# Nanobody substitutions against ferrous iron transport protein A

The target was ferrous iron transport protein A from Gammaproteobacteria.

Target sequence: MPAAVSLNQLPKGAWAVVRRLAGGSELASRLAGLGLVVGARLVVLQNAGHGPMLVNVRDTRIALGRGEATKVLVEEAAP

Starting nanobody, numbered sequentially along the chain: QVKLQESGGGLVQPGESLTLSCAVSVRLSSNIGLGWYRQAPGKQREMVASIKGNGRALYLDSVKGRFTVSRDNTKNTVKLQMNSLKPEDTAIYYCNANVIRGYSADEYWGQGTQVTVSS

Predicted starting complex, target first:
Amino acid sequence: MPAAVSLNQLPKGAWAVVRRLAGGSELASRLAGLGLVVGARLVVLQNAGHGPMLVNVRDTRIALGRGEATKVLVEEAAP
Amino acid sequence: QVKLQESGGGLVQPGESLTLSCAVSVRLSSNIGLGWYRQAPGKQREMVASIKGNGRALYLDSVKGRFTVSRDNTKNTVKLQMNSLKPEDTAIYYCNANVIRGYSADEYWGQGTQVTVSS
Repeated sequence: MPAAVSLNQLPKGAWAVVRRLAGGSELASRLAGLGLVVGARLVVLQNAGHGPMLVNVRDTRIALGRGEATKVLVEEAAP
Repeated sequence: QVKLQESGGGLVQPGESLTLSCAVSVRLSSNIGLGWYRQAPGKQREMVASIKGNGRALYLDSVKGRFTVSRDNTKNTVKLQMNSLKPEDTAIYYCNANVIRGYSADEYWGQGTQVTVSS
């Protein structure tokens, strides 16, 4: 069973599937409104190690604060 | 709380290899993800490689096949083997740790080590 990794550990271009949201129900509700739910596929557009991470979920570009990204646990996926 | 110290940077010629090492001040376990970022002059920092607690690694496309990240939990180290170095790999390389504790992950950074590939 692969260990989950925080979204902030994925390089630009990496594809992933959301496996768990570690930040509780309020974070989960807000991210769900943006399409970031368990099972969602994403690709990392930008990870500079500081400032917002950018990801694409379906056809939507989403900016996540660094603290939020650490709480999104993902598993790498094929394109 | 977690201290990271990089070493192994230096000046090399194109095509040569370097191994970066990062000493981690805490016991490495499956809840700790590790990685390497780099920042070239005038450019935004970027993640080049990460390695999960189970040993699985992810790479920036431009370094795949040339760079290998590895971890040694008994020695509390993470390493980046950089082969076939190019001038575009010139950057300060930073070690990064992501410690997952229940509902959050805490992030820690080293001070960086310079890698220069002559043009």

All structures, and all gains, losses and ties described here, were computed rather than measured.

## G33→S/R56→I

In the starting nanobody, the CDR1 residue G33 made a backbone hydrogen bond to target Q9, and R56 in CDR2 formed a salt bridge with target E76. Predicted binding was reduced when both were replaced. The mutant had no reliable modelled pose, and the loss could not be assigned to either substitution. The starting design remained the template, the best design so far on which each mutant was built.

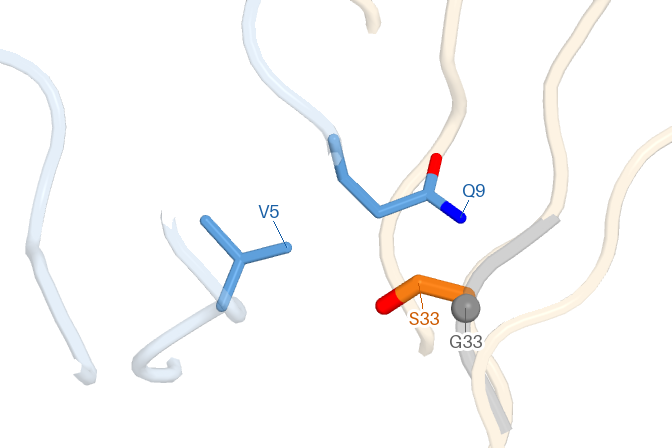
G33→S near target V5 and Q9, with the old side chain gray, the new one orange and target residues blue. Throughout, dashed lines are the polar contacts of just the one model drawn; only those that persist from model to model count as bonds in the text.

## N54→S

N54 in CDR2 only grazed target M1 and A3. Serine left predicted binding essentially unchanged and was not kept. It made no persistent target contact, suggesting that this position contributed little.

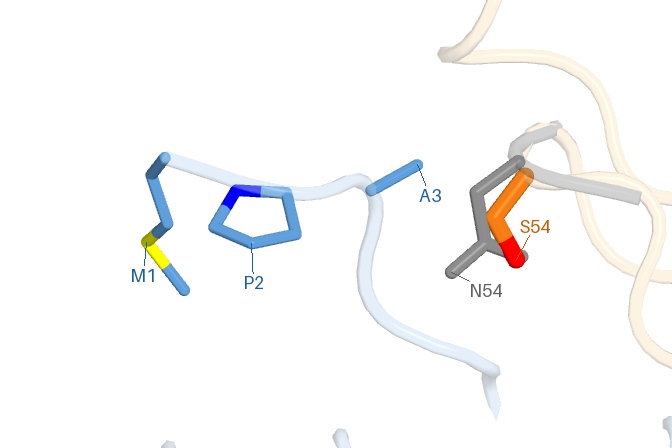
N54→S near target M1, P2 and A3.

## E107→Y

E107 in CDR3 hydrogen-bonded to target N8 and formed a salt bridge with target R66, both helical residues. The tyrosine mutant underperformed in silico and was discarded. It could not be placed with confidence, plausibly because a bulky, neutral ring cannot replace a carboxylate paired with arginine.

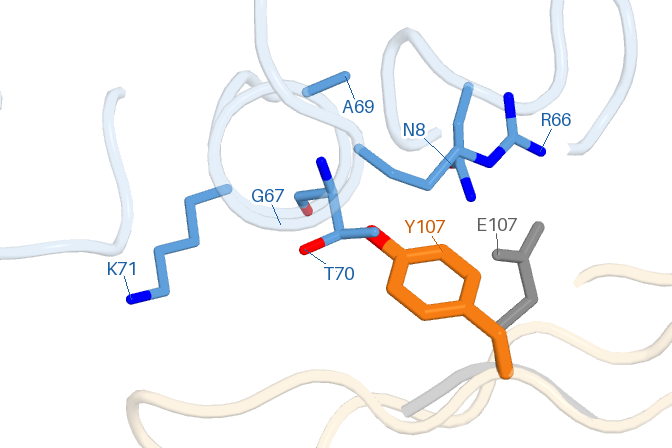
E107→Y laid onto the template's pose, near target N8, R66, T70 and K71.

## G102→S

G102 in CDR3 made only marginal contact with target R20. With serine here, predicted binding improved greatly, and the mutant became the template.

The contact with R20 stayed marginal. Elsewhere, binder I100 gained packing against target V5 and binder M47 against target N47, while binder Y103 lost its packing against target A22. Direct contacts did not explain the gain, but replacing a flexible glycine may have favored a better-fitting loop shape.

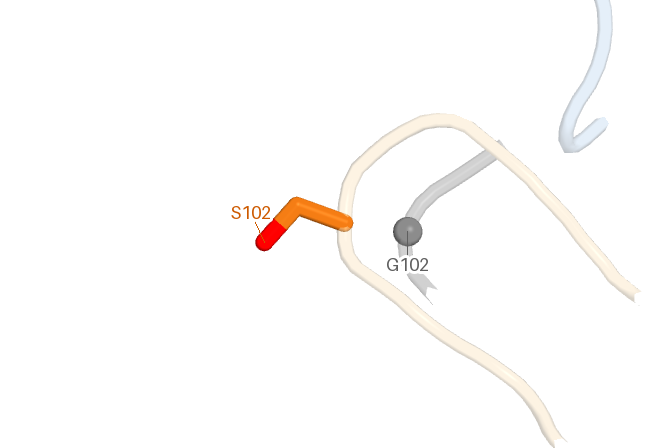
G102→S, with no target residue close enough to be drawn.

## S50→R/N54→D

In CDR2, S50 lay against target Q9 and hydrogen-bonded to its backbone, while N54 brushed target A3. The double mutant was expected to be a much weaker binder and was dropped. No dependable pose emerged. Arginine may have crowded the space beside Q9, although its effect was not separated from that of the added aspartate.

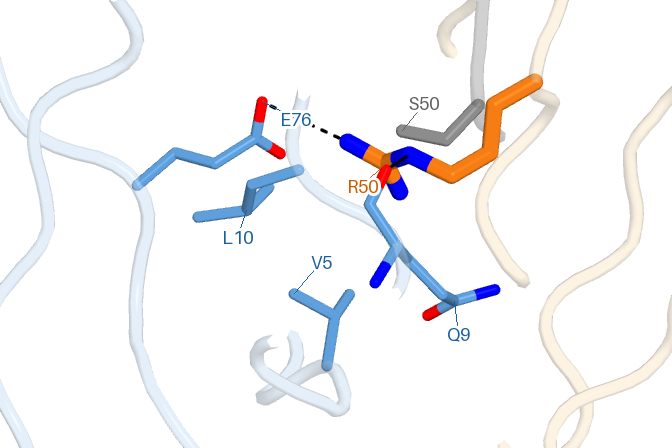
S50→R near target V5, Q9, L10 and E76.

## L58→N

L58 in CDR2 rested on the target loop residues L10 and P11 and on the strand residue E76. Asparagine was predicted to destabilize the complex severely, so leucine stayed. The mutant's placement was uncertain, probably because a short polar amide covers the nonpolar L10–P11 patch poorly.

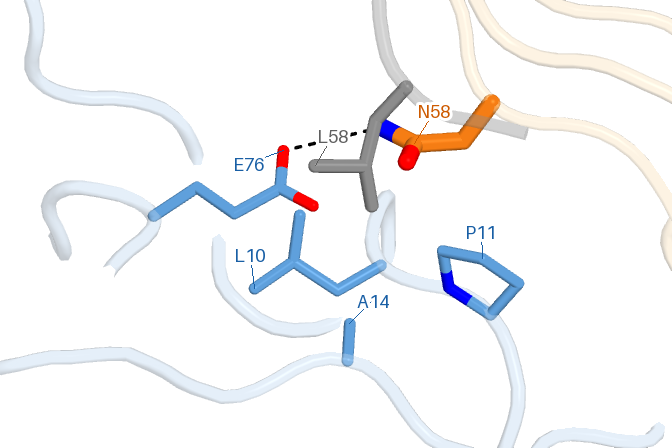
L58→N near target L10, P11, A14 and E76.

## L34→V/N98→K

L34 in CDR1 made a backbone hydrogen bond to target Q9. N98 in CDR3 packed against target S6 and Q9 and hydrogen-bonded to target N8. Predicted binding was sharply reduced, and neither substitution was retained. The model gave no trustworthy pose. A long, charged lysine may fit poorly where the compact amide sat, but valine could also have contributed.

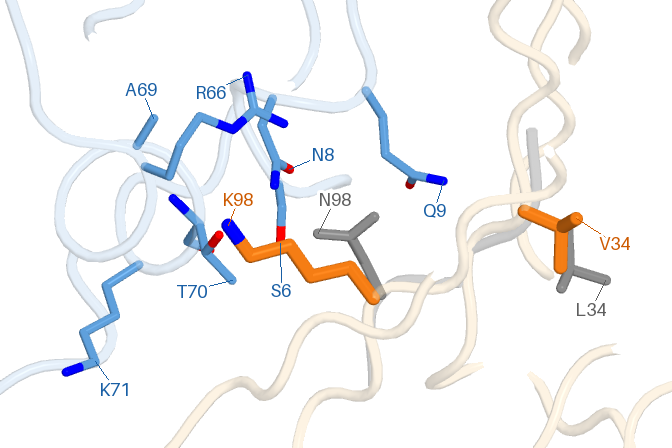
L34→V/N98→K laid onto the template's pose, near target S6, N8, Q9 and T70.

## S104→D

S104 in CDR3 lightly touched target A22. The aspartate mutant underperformed by a wide margin in silico, and the template stood. D104 formed a salt bridge with the helical target residue K71, while binder M47 lost its packing against target N47. These changes did not readily explain so large a drop, and a new charge pair was evidently no guarantee of a predicted gain.

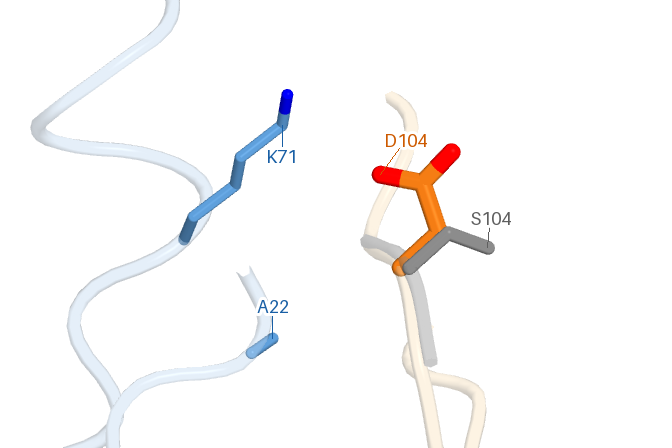
S104→D near target A22 and K71.

## K52→M

K52 in CDR2 packed against target V5 and formed a salt bridge with target E76. Predicted binding was about the same with methionine, which was not adopted at this point.

M52 kept the V5 contact without the salt bridge, and binder A105 gained a backbone hydrogen bond to target K71. Binder G33 lost its bond to target Q9, and binder Y37 and M47 lost contacts with target N47. The gains and losses may have offset one another.

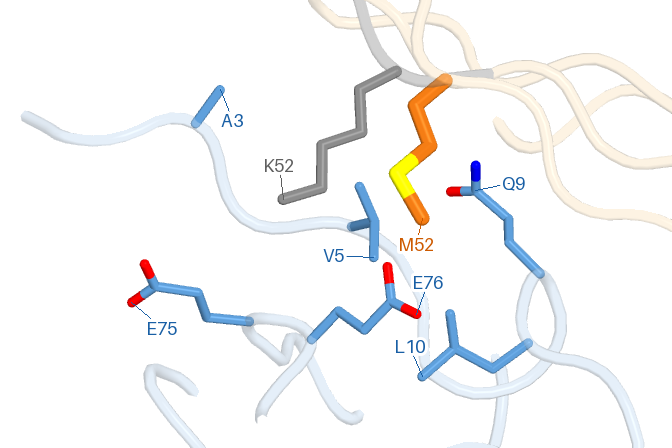
K52→M near target V5, Q9, L10 and E76.

## K52→M/S104→D

This mutant combined the two preceding substitutions, replacing K52, which touched target V5 and E76, and S104, which grazed target A22. It outperformed the template in silico, and both substitutions were carried forward.

M52 packed against V5, and D104 paired with target K71. Binder S50 gained a hydrogen bond to target Q9, and binder N98 gained one to target S6 along with packing against target N8. Binder Y37 and M47 again lost contacts with target N47. Since neither substitution had helped alone, the benefit appeared to depend on the pair, perhaps through a small shift in how the nanobody sat.

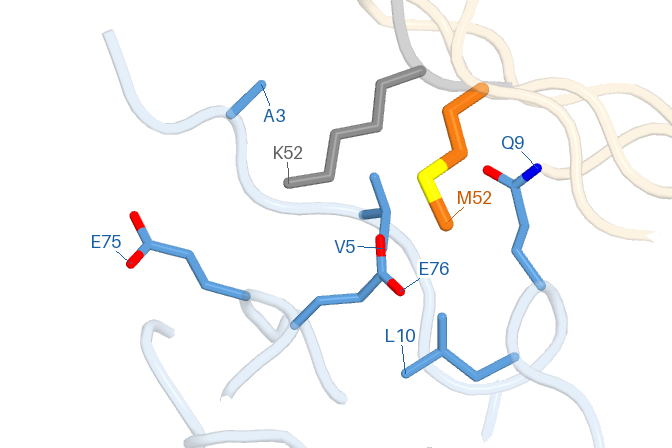
K52→M in the double mutant, near target V5, Q9, L10 and E76.

## L58→Y

In the new template, L58 packed only against target P11. Tyrosine was predicted to stabilize the complex, and this mutant became the template.

Y58 spanned target L10, P11 and E76 and hydrogen-bonded to E76. Framework residue R45 also gained packing against target H50, although the binder's newly acquired S50 bond to target Q9 and N98 packing against target N8 were lost. The ring probably supplied the nonpolar surface that asparagine had lacked, with a hydroxyl suited to the neighboring carboxylate.

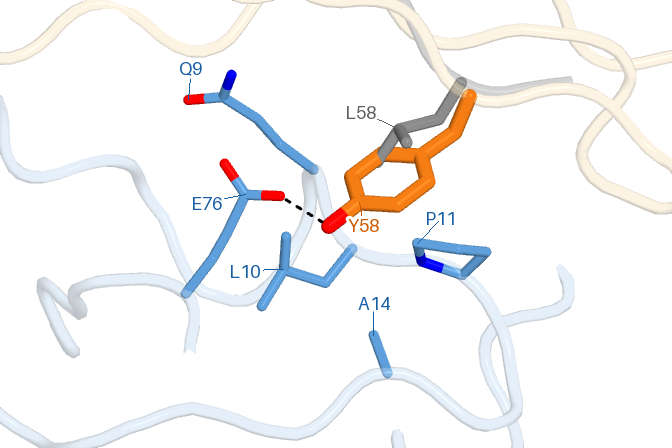
L58→Y near target L10, P11, A14 and E76.

## R56→G

R56 lay against target E76 and formed a salt bridge with it. Removing the side chain had no clear effect on predicted binding, and arginine was kept. G56 had no lasting target contact, while binder L34 gained a backbone hydrogen bond to target Q9 and binder N98 packed against target N8. The salt bridge thus appeared dispensable in this template, possibly because Y58 also engaged E76.

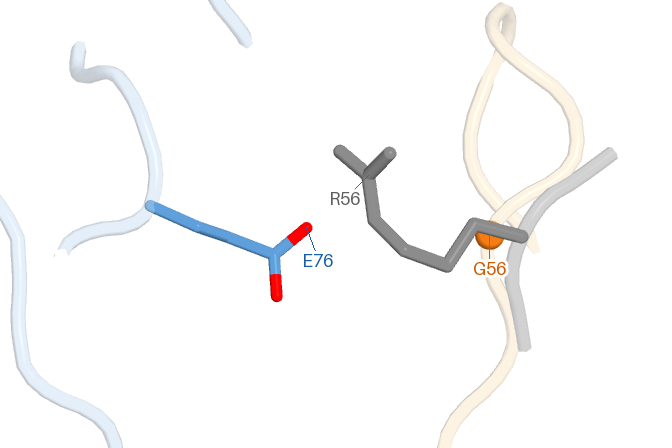
R56→G near target E76.

## D104→G

D104 formed a salt bridge with target K71. The glycine mutant was expected to be a weaker binder and was set aside.

G104 only skimmed target A22, T70 and K71. Binder Y103 and A105 gained backbone hydrogen bonds to target K71 and T70, respectively, but framework residue Y37 lost its bonds to target N8 and N47. Aspartate seemed useful alongside M52, although the added flexibility of glycine may also have mattered.

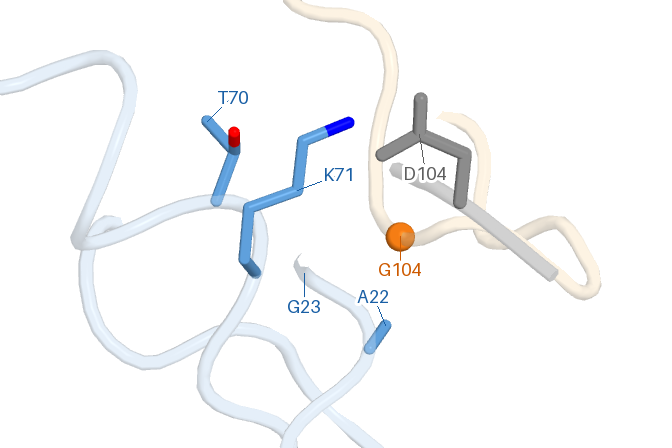
D104→G near target A22, G23, T70 and K71.

## S50→T

S50 hydrogen-bonded to the backbone of target Q9. Threonine performed about as well in silico and did not displace the template. T50 preserved the bond, with small rearrangements elsewhere that included the loss of binder M47 packing against target L10. The site apparently accepted an extra methyl group on a small hydroxyl-bearing residue.

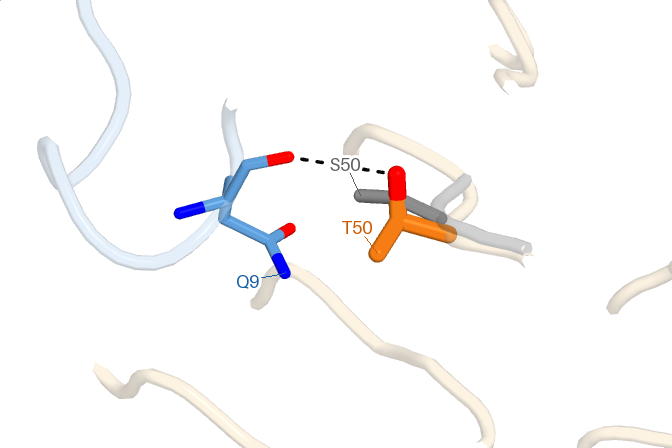
S50→T near target Q9.

## S102→Q

By this stage, S102 made a backbone hydrogen bond to target R20. Predicted binding was effectively unchanged by glutamine, so serine remained. Q102 kept that bond, while binder Y37 lost its bond to target N47. The similar performance of serine and glutamine supported the idea that the earlier gain came from the loop backbone rather than a particular side chain.

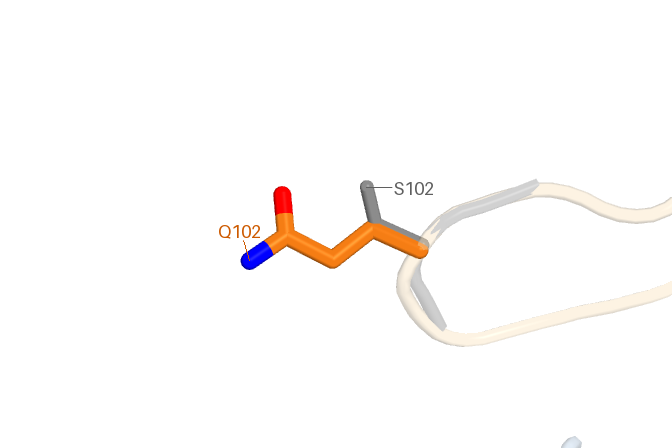
S102→Q, with no target residue near enough to be drawn.

## Y58→E

Y58 covered target L10 and P11 and hydrogen-bonded to target E76. Glutamate was predicted to destabilize the complex greatly and was rejected. No pose could be assigned with confidence. The substitution probably both removed nonpolar packing and placed a negative charge beside E76.

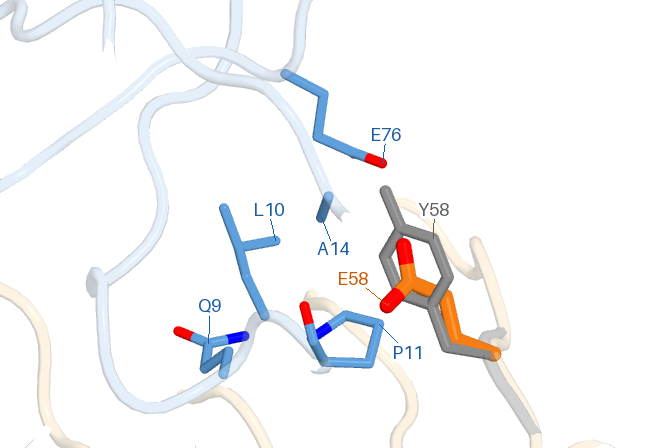
Y58→E laid onto the template's pose, near target L10, P11 and E76.

## N98→G

N98 hydrogen-bonded to target S6, N8 and T70 and packed against target S6 and Q9. Predicted binding fell steeply with glycine, and the template was retained. G98 made only slight contact with Q9. New packing of binder M52 against target L10 and binder A105 against target T70 apparently could not replace the amide's hydrogen-bond network.

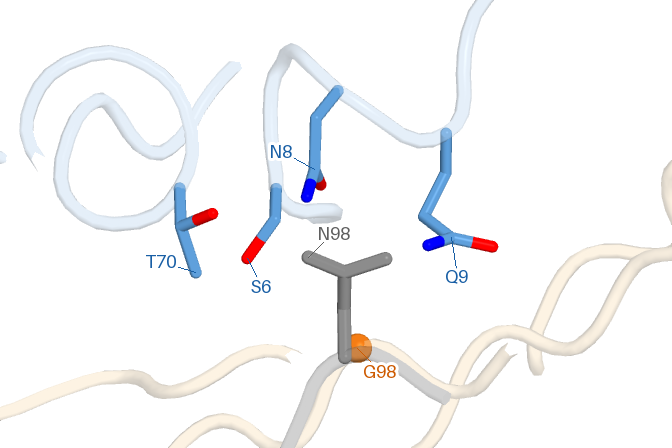
N98→G near target S6, N8, Q9 and T70.

## R56→E

This substitution reversed the charge of R56, which was paired with target E76. The mutant was expected to be a far weaker binder and was not kept. Its pose was unreliable. Because glycine had been tolerated here, repulsion from E76 was a likelier cause than loss of the salt bridge alone.

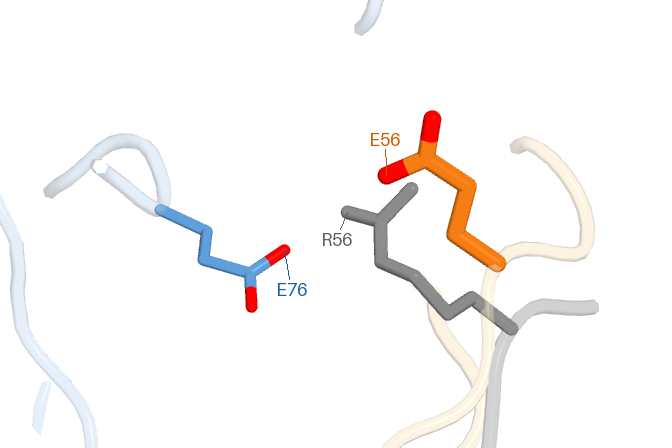
R56→E near target E76.

## What the predictions favored

The best design carried K52→M/L58→Y/G102→S/S104→D. It far outperformed the starting nanobody in silico, and its interface was modelled with confidence.

Final sequence: QVKLQESGGGLVQPGESLTLSCAVSVRLSSNIGLGWYRQAPGKQREMVASIMGNGRAYYLDSVKGRFTVSRDNTKNTVKLQMNSLKPEDTAIYYCNANVIRSYDADEYWGQGTQVTVSS

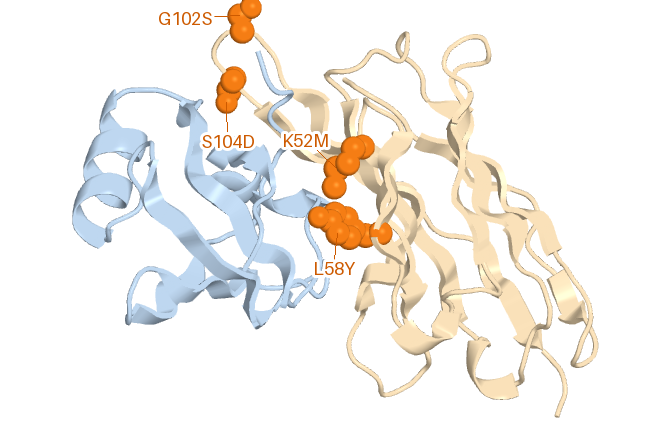
The final complex, with the target pale blue, the binder pale orange and side chains that differ from the start as orange spheres.

The predictions favored a compact amide at binder position 98, bonding to target S6, N8 and T70, and a small hydroxyl-bearing residue at 50, beside target Q9. Position 58 needed nonpolar bulk over target L10 and P11, best supplied by tyrosine, which also reached target E76. In CDR3, glutamate was preferred to tyrosine at 107, opposite target R66, and either serine or glutamine served at 102. Aspartate at 104, opposite target K71, helped only together with methionine at 52, against target V5. Framework residues Y37, Q44, R45, M47 and W109 contacted target N8–P11 and the N47–H50 loop, but were never varied.

The changes to avoid, according to the predictions, were negative charge at binder positions 56 or 58 near target E76, a short polar residue at 58, and glycine at 98, 102 or 104. Long basic residues at 50 and 98 were also suspect, although each was tested only alongside another substitution.